The binder covers a patch of the bacterial UPF0223 protein lmo1058 where an extended N-terminal segment lies beside a helix bearing both hydrophobic and acidic side chains. The binder is a nanobody, with three variable loops, CDR1 to CDR3. Every structure and outcome here is a computed prediction, untested by experiment.

Target sequence: MEYSYPLNPDWTTEEMTIVVQFLEAIERAYEKGIDTLELKEKYRAFKQVVPAKGEEKRIGIDFEKASGYSAYKVMQLVKNATTSKIKMQP

Starting nanobody: EVQLVESGGGLVQPGRSLTLSCAASGFSISGNWVGWYRQAPGKQRELVAAIVGRFIYYADSVKGRFTISRDNAKNSIYLQMNSLRPEDTALYYCAAADYAIKTEYWGQGTQVTVSS

Co-folded model of the target and the binder:
Amino acid sequence: MEYSYPLNPDWTTEEMTIVVQFLEAIERAYEKGIDTLELKEKYRAFKQVVPAKGEEKRIGIDFEKASGYSAYKVMQLVKNATTSKIKMQP
Amino acid sequence: EVQLVESGGGLVQPGRSLTLSCAASGFSISGNWVGWYRQAPGKQRELVAAIVGRFIYYADSVKGRFTISRDNAKNSIYLQMNSLRPEDTALYYCAAADYAIKTEYWGQGTQVTVSS
């Protein structure tokens, strides 16, 4: 499944990849589950590219519109996680 | 050895279509950043379209007219360019990035000229 999604054209190819890898980590949290530490590391890298909360929110909303997956809900679960794996409910 | 080889450029009239192809070897396009850049004389190179994982990007100037796609079986990416305008005239480059080894690859470019 491919998403039509407006990435920032001012990002380098590395920055675009970092952002997409975080969004794919959100997918994995819903689909198969993802290691909690791996997800935290992906989010940290994502925040270096997208430090502003407003832009982070817009990216997450746009991704949810395209995919049905909520980055916000996944990250709320991560904040409270005591387990080594994050798996979102269908 | 990684190679990206573009083809499909040419001279066309405004309003017509072209399909650019990029055949990759030594590098799997599946799951990696791939894209098309263009550079007109005297201008900076600009990103036209990209596929990054499952995500597709288009520059505002080409949205609705250009379509990027890939064929994993042929290890190739394509740029379908419809409703071409004189301002689309440029040298078009296929590019790919392997983030795991932090390496970018570029093709030689294929010329697209849109003129009456």

Numbering is sequential along each chain, not an antibody scheme. All mutations are in the binder, and each mutant is built from and compared with the best design so far, the incumbent.

## Mutant 1

Problem: Binder Arg54 forms salt bridges with target Glu27 and Glu31, touches Met1 and pairs backbones with Tyr3. Does Arg54 to Lys undermine what the incumbent does well?

Solution: No, it is predicted to keep pace, and the incumbent stays. Lysine loses the Glu31 bridge, keeps the rest and adds a backbone hydrogen bond with target Glu24. Either positive side chain seems to suit this acidic patch.

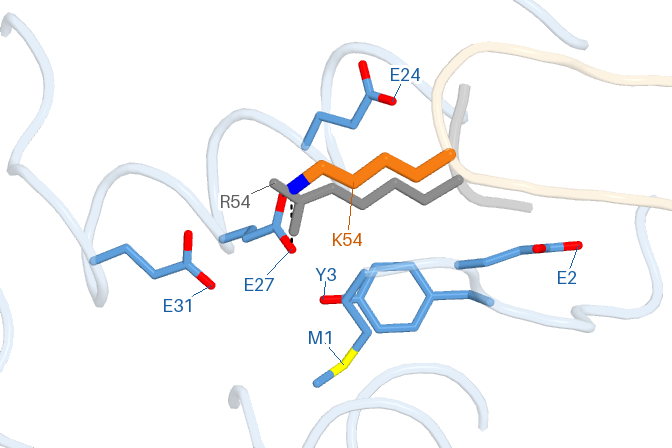
Arg54 to Lys near target Tyr3, Glu24, Glu27 and Glu31, with the old side chain gray, the new one orange and target residues blue. Throughout, dashed lines are the polar contacts of just the one model drawn; the text goes by what most predictions agree on, which may be fewer bonds.

## Mutant 2

Problem: Binder Trp33 rests against target Thr13 and Met16. What would you expect from Trp33 to His?

Solution: Expect weaker binding, so tryptophan stays. The mutant cannot be placed reliably on the target, leaving its contacts unknown. Perhaps the smaller, more polar ring covers Met16 poorly.

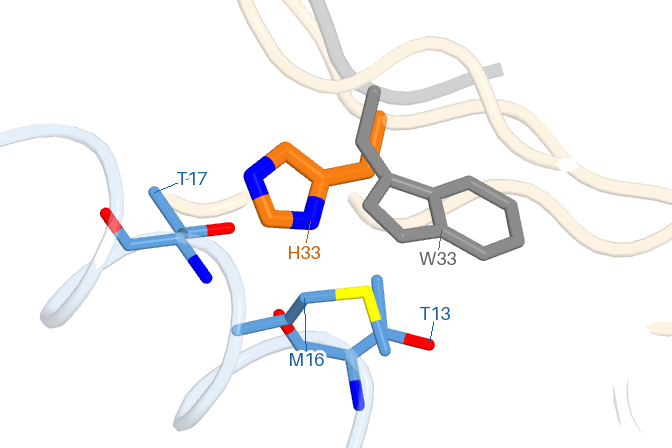
Trp33 to His, with target Thr13, Met16 and Thr17.

## Mutant 3

Problem: Binder Lys102, in CDR3, forms a salt bridge with target Glu14. What verdict would you give Lys102 to Asn?

Solution: Unfavorable; predicted binding goes down, and lysine is retained. No dependable bound structure emerges, but neutral asparagine cannot supply the charge pairing, a plausible cause.

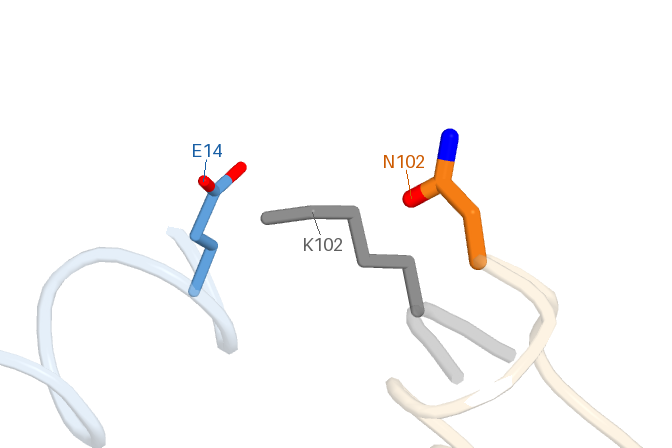
Lys102 to Asn, with target Glu14.

## Mutant 4

Problem: Binder Ala97, in CDR3, only grazes target Thr13. Does Ala97 to Tyr do anything to binding at all?

Solution: Yes, it strengthens predicted binding and is carried forward. Tyrosine lies against target Thr13 and Glu14, while binder Glu104 and Tyr99 give up their respective packing there. The large ring probably fills space that alanine leaves empty.

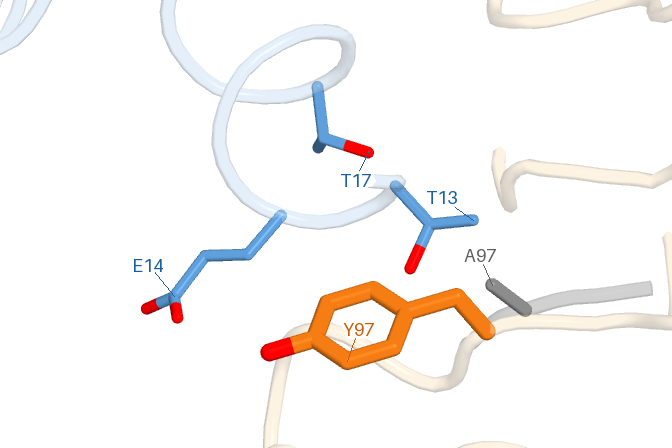
Ala97 to Tyr, with target Thr13, Glu14 and Thr17.

## Mutant 5

Problem: Binder Ile56 touches target Glu2 and makes backbone hydrogen bonds with Tyr3 and Tyr5, while binder Tyr97 covers target Thr13 and Glu14. What is the binding verdict on Ile56 to Leu with Tyr97 to Thr?

Solution: Unfavorable: weaker predicted binding, so neither is kept. Leucine preserves isoleucine's contacts. Threonine touches and hydrogen-bonds to Thr13 but misses Glu14. Losing the ring may be the cost, though the two mutations cannot be separated.

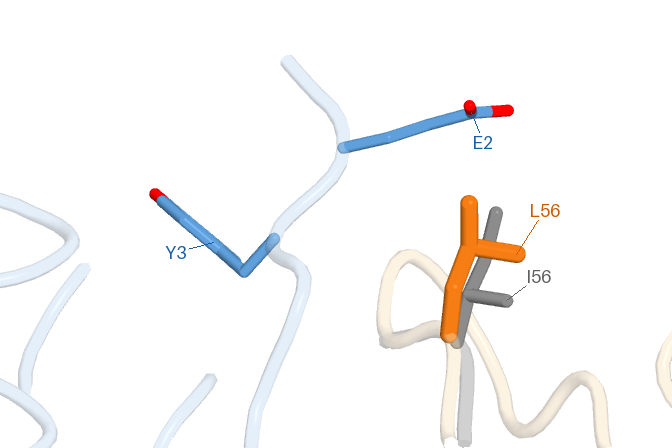
Ile56 to Leu, with target Glu2 and Tyr3.

## Mutant 6

Problem: In the incumbent, binder Val52 of CDR2 sits against target Val20. True or false: Val52 to Trp would favor binding.

Solution: False; it is predicted to disfavor binding, and valine stays. Tryptophan reaches target Thr17 and Gln21 as well as Val20. Despite the wider contact, its bulk may keep the loop from settling against the helix.

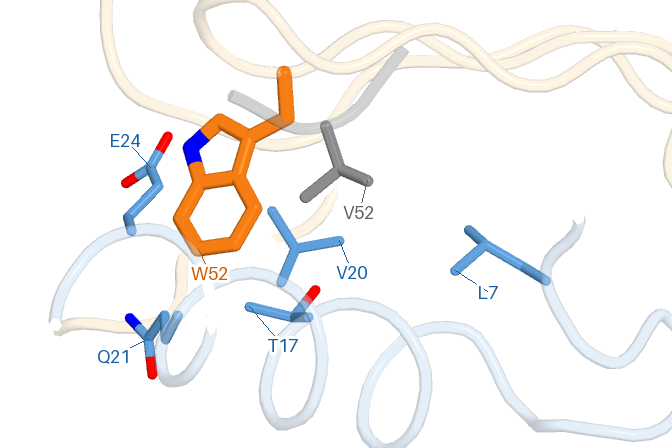
Val52 to Trp, with target Thr17, Val20 and Gln21.

## Mutant 7

Problem: Binder Asn32, in CDR1, makes no lasting contact with the target. Does Asn32 to Asp undermine the incumbent's fit?

Solution: No, it is predicted to build on it, and Asp32 joins the incumbent. Aspartate meets target Thr17. Binder Val52 gains target Leu7 and Met16, and binder Tyr97 hydrogen-bonds to target Glu14, although binder Arg54 loses its Tyr3 packing and Glu31 bridge. This spread of changes suggests that the nanobody seats itself differently.

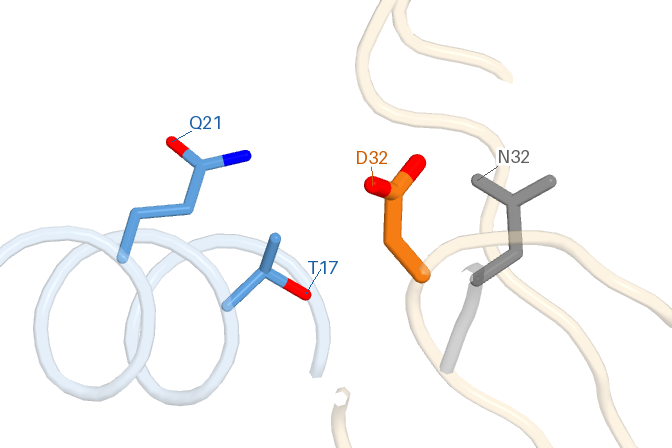
Asn32 to Asp, with target Thr17 and Gln21.

## Mutant 8

Problem: Binder Gly53 just brushes target Val20 and Glu24, and binder Tyr99 lies on target Thr17, Ile18 and Gln21. What would you expect from Gly53 to Arg with Tyr99 to His?

Solution: Expect stronger binding; both are carried forward. Arginine stretches along Val20, Gln21 and Glu24, forming a salt bridge with the last, while histidine keeps Thr17 and Ile18. Among other shifts, binder Leu47 gains target Pro9, and binder Tyr97 loses its hydrogen bond. The new charge pair is an appealing explanation, but neither mutation is tested alone.

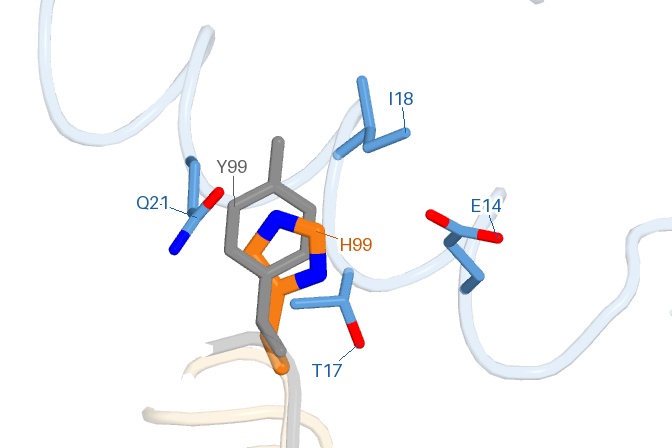
Tyr99 to His, with target Thr17, Ile18 and Gln21.

## Mutant 9

Problem: Binder Val52 now nestles among target Leu7, Met16 and Val20. What verdict would you give Val52 to Ile?

Solution: Unfavorable; computed binding goes down, and valine remains. Isoleucine keeps Leu7 and Val20 but loses Met16. This hydrophobic niche may be too snug for even one more carbon.

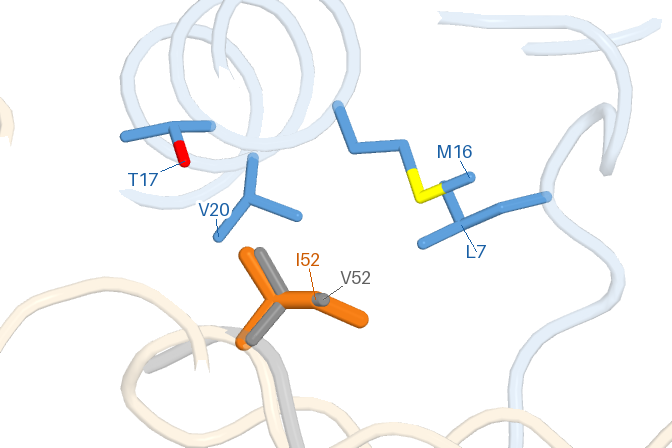
Val52 to Ile, with target Leu7, Met16 and Val20.

## Mutant 10

Problem: Binder Asp32 touches target Thr17. Does reverting Asp32 to Asn do anything to binding?

Solution: Yes, it greatly weakens predicted binding, so aspartate stays. The Thr17 contact disappears, binder Leu47 leaves target Pro9, and binder Val52 leaves target Leu7 and Met16. Since the two side chains are similar in shape, the carboxylate probably matters, though no salt bridge to the target explains why.

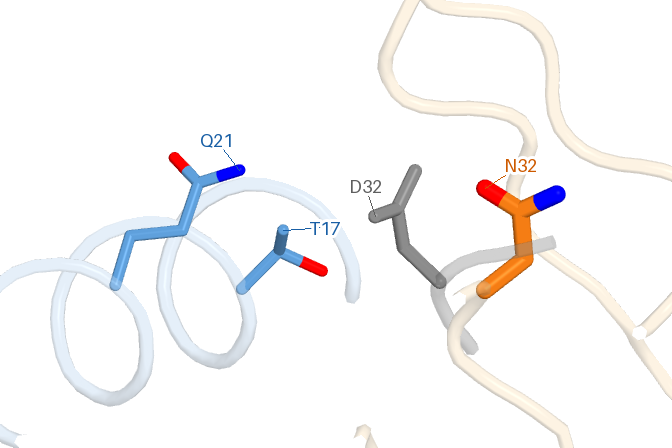
Asp32 to Asn, with target Thr17 and Gln21.

## Mutant 11

Problem: Binder Val52 contacts target Leu7, Met16 and Val20, and binder Tyr97 covers target Thr13, Glu14 and Thr17. What is the binding verdict on Val52 to Met with Tyr97 to His?

Solution: Unfavorable: much weaker predicted binding, and both are dropped. Methionine trades Leu7 and Met16 for Thr17. Histidine hydrogen-bonds to Thr13 and Glu14 but loses Thr17, as does binder Asp32. Disturbed packing seems to outweigh the new bonds, and either mutation could be responsible.

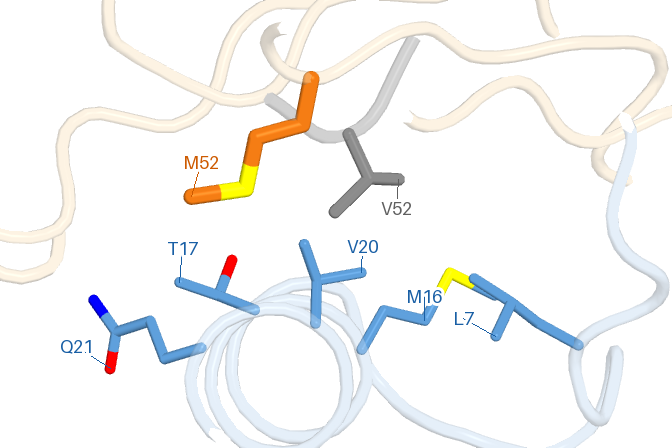
Val52 to Met, with target Leu7, Met16, Thr17 and Val20.

## Mutant 12

Problem: Binder Phe55 occupies a pocket of target Tyr3, Tyr5, Val20, Leu23 and Phe63. True or false: Phe55 to Tyr would favor binding.

Solution: False; modelled binding weakens, and phenylalanine stays. Tyrosine keeps all these neighbors and adds a hydrogen bond to target Glu27, so the contacts do not explain the loss. Stripping water from the hydroxyl may cost more than the bond repays.

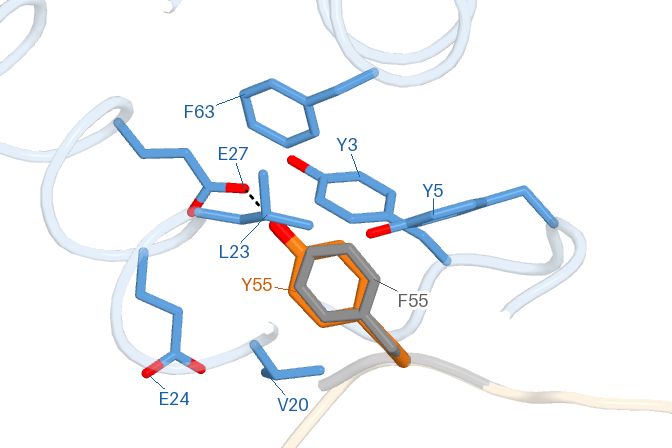
Phe55 to Tyr, with target Tyr3, Tyr5, Leu23, Glu27 and Phe63.

## Mutant 13

Problem: Binder Ser28, in CDR1, has no consistent partner on the target. Does Ser28 to Thr undermine the incumbent?

Solution: No, it improves predicted binding, and Thr28 is adopted. Threonine finds no steady partner either, so the contacts leave the gain unexplained. Its branched side chain might help shape the loop.

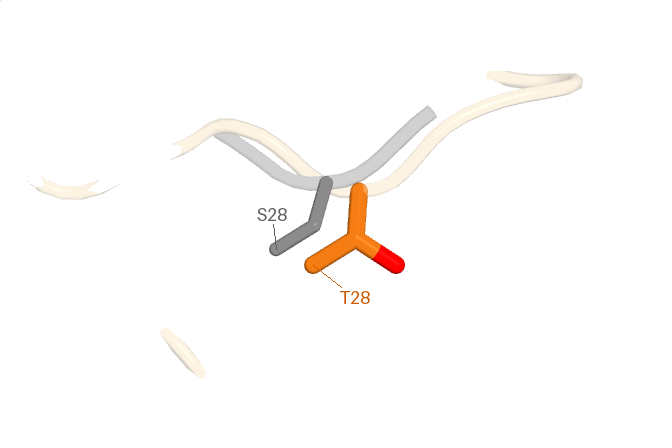
Ser28 to Thr, with no target residue near enough to draw.

## Mutant 14

Problem: The ring of binder Phe55 touches target Tyr3, Tyr5, Val20, Leu23 and Phe63. What would you expect from Phe55 to Ile?

Solution: Expect weaker binding; the incumbent stands. Isoleucine picks up target Leu7 but loses Leu23 and Phe63. Being hydrophobic is apparently not enough without the reach of the ring.

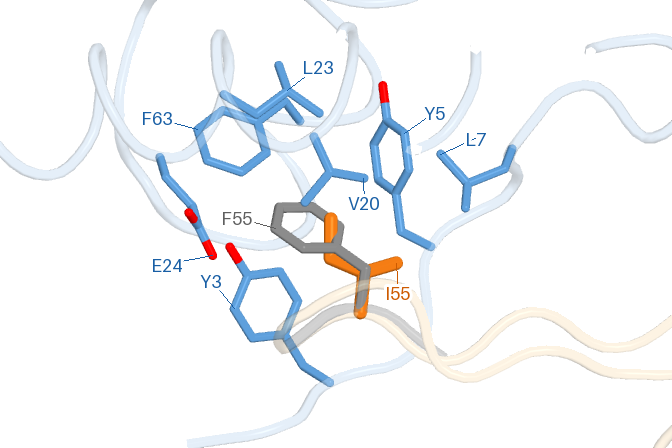
Phe55 to Ile, with target Tyr3, Tyr5, Leu7, Leu23 and Phe63.

## Mutant 15

Problem: Binder Asp32 lies against target Thr17. What verdict would you give Asp32 to Leu, similar in size but nonpolar?

Solution: Unfavorable; predicted binding falls sharply, and leucine is discarded. It makes no stable target contact, and binder Leu47 and Val52 again lose their hold on target Pro9 and on Leu7 and Met16, respectively. Size alone seems unable to replace the carboxylate.

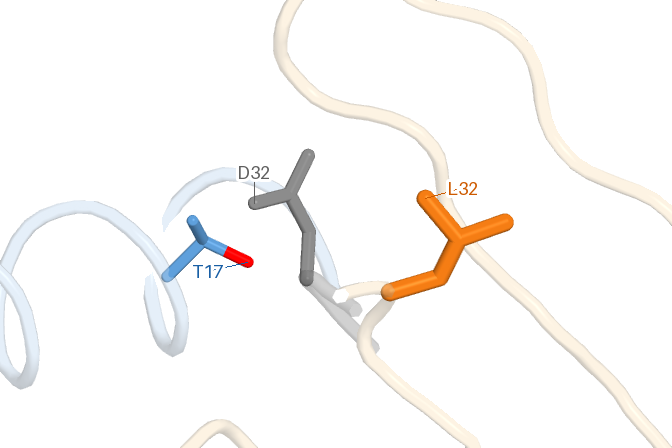
Asp32 to Leu, with target Thr17.

## Mutant 16

Problem: Asp32 to Glu lengthens the binder side chain touching target Thr17 while keeping its charge. Does that do anything to binding?

Solution: Yes, computed binding is far weaker, so Asp32 remains. Glutamate loses Thr17, and the same contacts of binder Leu47 and Val52 vanish. Together with asparagine and leucine, this suggests that the position needs both negative charge and short reach.

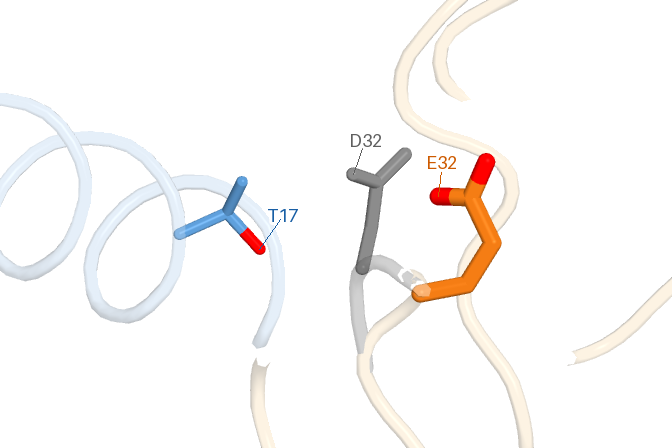
Asp32 to Glu, with target Thr17.

## Mutant 17

Problem: Binder Trp33 still covers target Thr13 and Met16. What is the binding verdict on Trp33 to Glu?

Solution: Unfavorable: far weaker predicted binding, and tryptophan is kept. The modelled complex is too uncertain to read contacts from. A flexible acid is probably a poor substitute for a broad aromatic face against methionine.

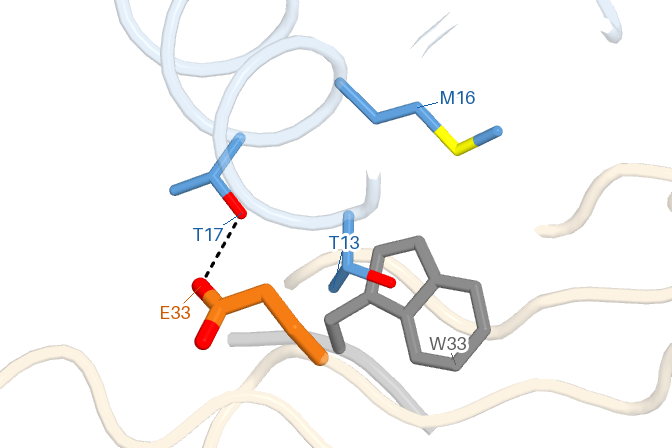
Trp33 to Glu, with target Thr13, Met16 and Thr17.

## Mutant 18

Problem: Binder Trp33 touches target Thr13 and Met16, while binder Arg54 now bridges to target Glu24 and Glu27 and hydrogen-bonds to the backbone of Met1 and Tyr3. True or false: Trp33 to Asn with Arg54 to Met would favor binding.

Solution: False; predicted binding drops steeply, and neither is adopted. No trustworthy placement emerges. Losing the aromatic face and losing the positive charge could both contribute, in unknown shares.

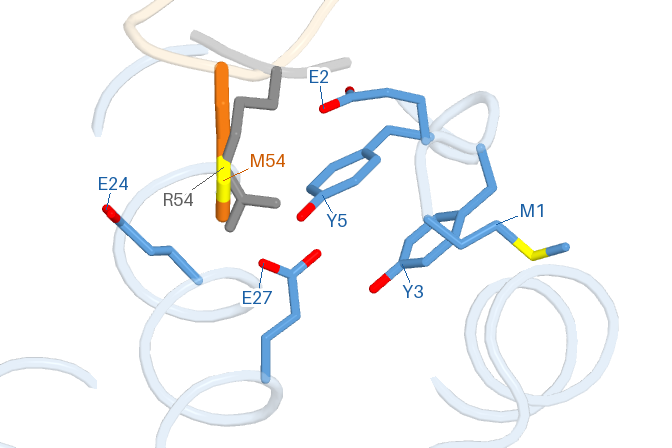
Arg54 to Met, with target Met1, Tyr3, Glu24 and Glu27.

## What the target wants

The best design is mutant 13, predicted to bind far better than the start. It carries Ser28 to Thr, Asn32 to Asp, Gly53 to Arg, Ala97 to Tyr and Tyr99 to His.

Final nanobody: EVQLVESGGGLVQPGRSLTLSCAASGFTISGDWVGWYRQAPGKQRELVAAIVRRFIYYADSVKGRFTISRDNAKNSIYLQMNSLRPEDTALYYCAAYDHAIKTEYWGQGTQVTVSS

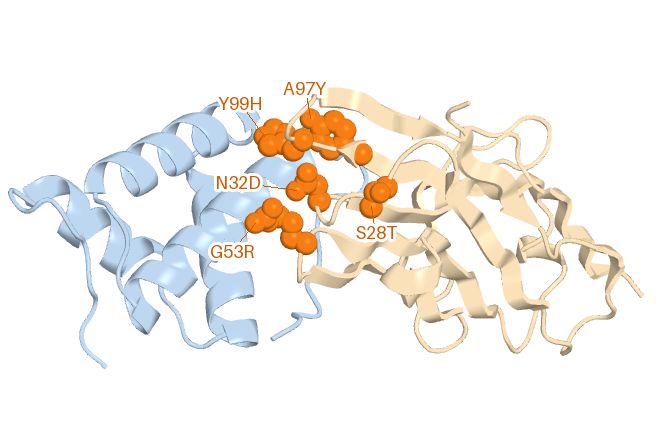
The final complex, with the target pale blue, the binder pale orange and side chains that differ from the start as orange spheres.

The predictions favor a closely fitted hydrophobic center in CDR2: binder Phe55 reaching target Leu23 and Phe63, and a compact Val52 among target Leu7, Met16 and Val20. Alongside, the backbones of binder Arg54 and Ile56 pair with the target's N-terminal segment, and binder Leu47 and Tyr57 cover target Pro9.

Along the helix, they favor aromatic binder residues, Trp33 and Tyr97, around target Thr13, and positive side chains facing the acids: Lys102 for target Glu14, and Arg54, probably with Arg53, for the patch at target Glu24 and Glu27. In CDR1, they prefer aspartate at 32 to every alternative tried, and threonine to serine at 28.

They argue against enlarging binder Val52, adding a hydroxyl to Phe55 or removing its ring, neutralizing Lys102, and replacing Asp32 or Trp33. On this surface, even a conservative mutation or one that adds a hydrogen bond can lower predicted binding.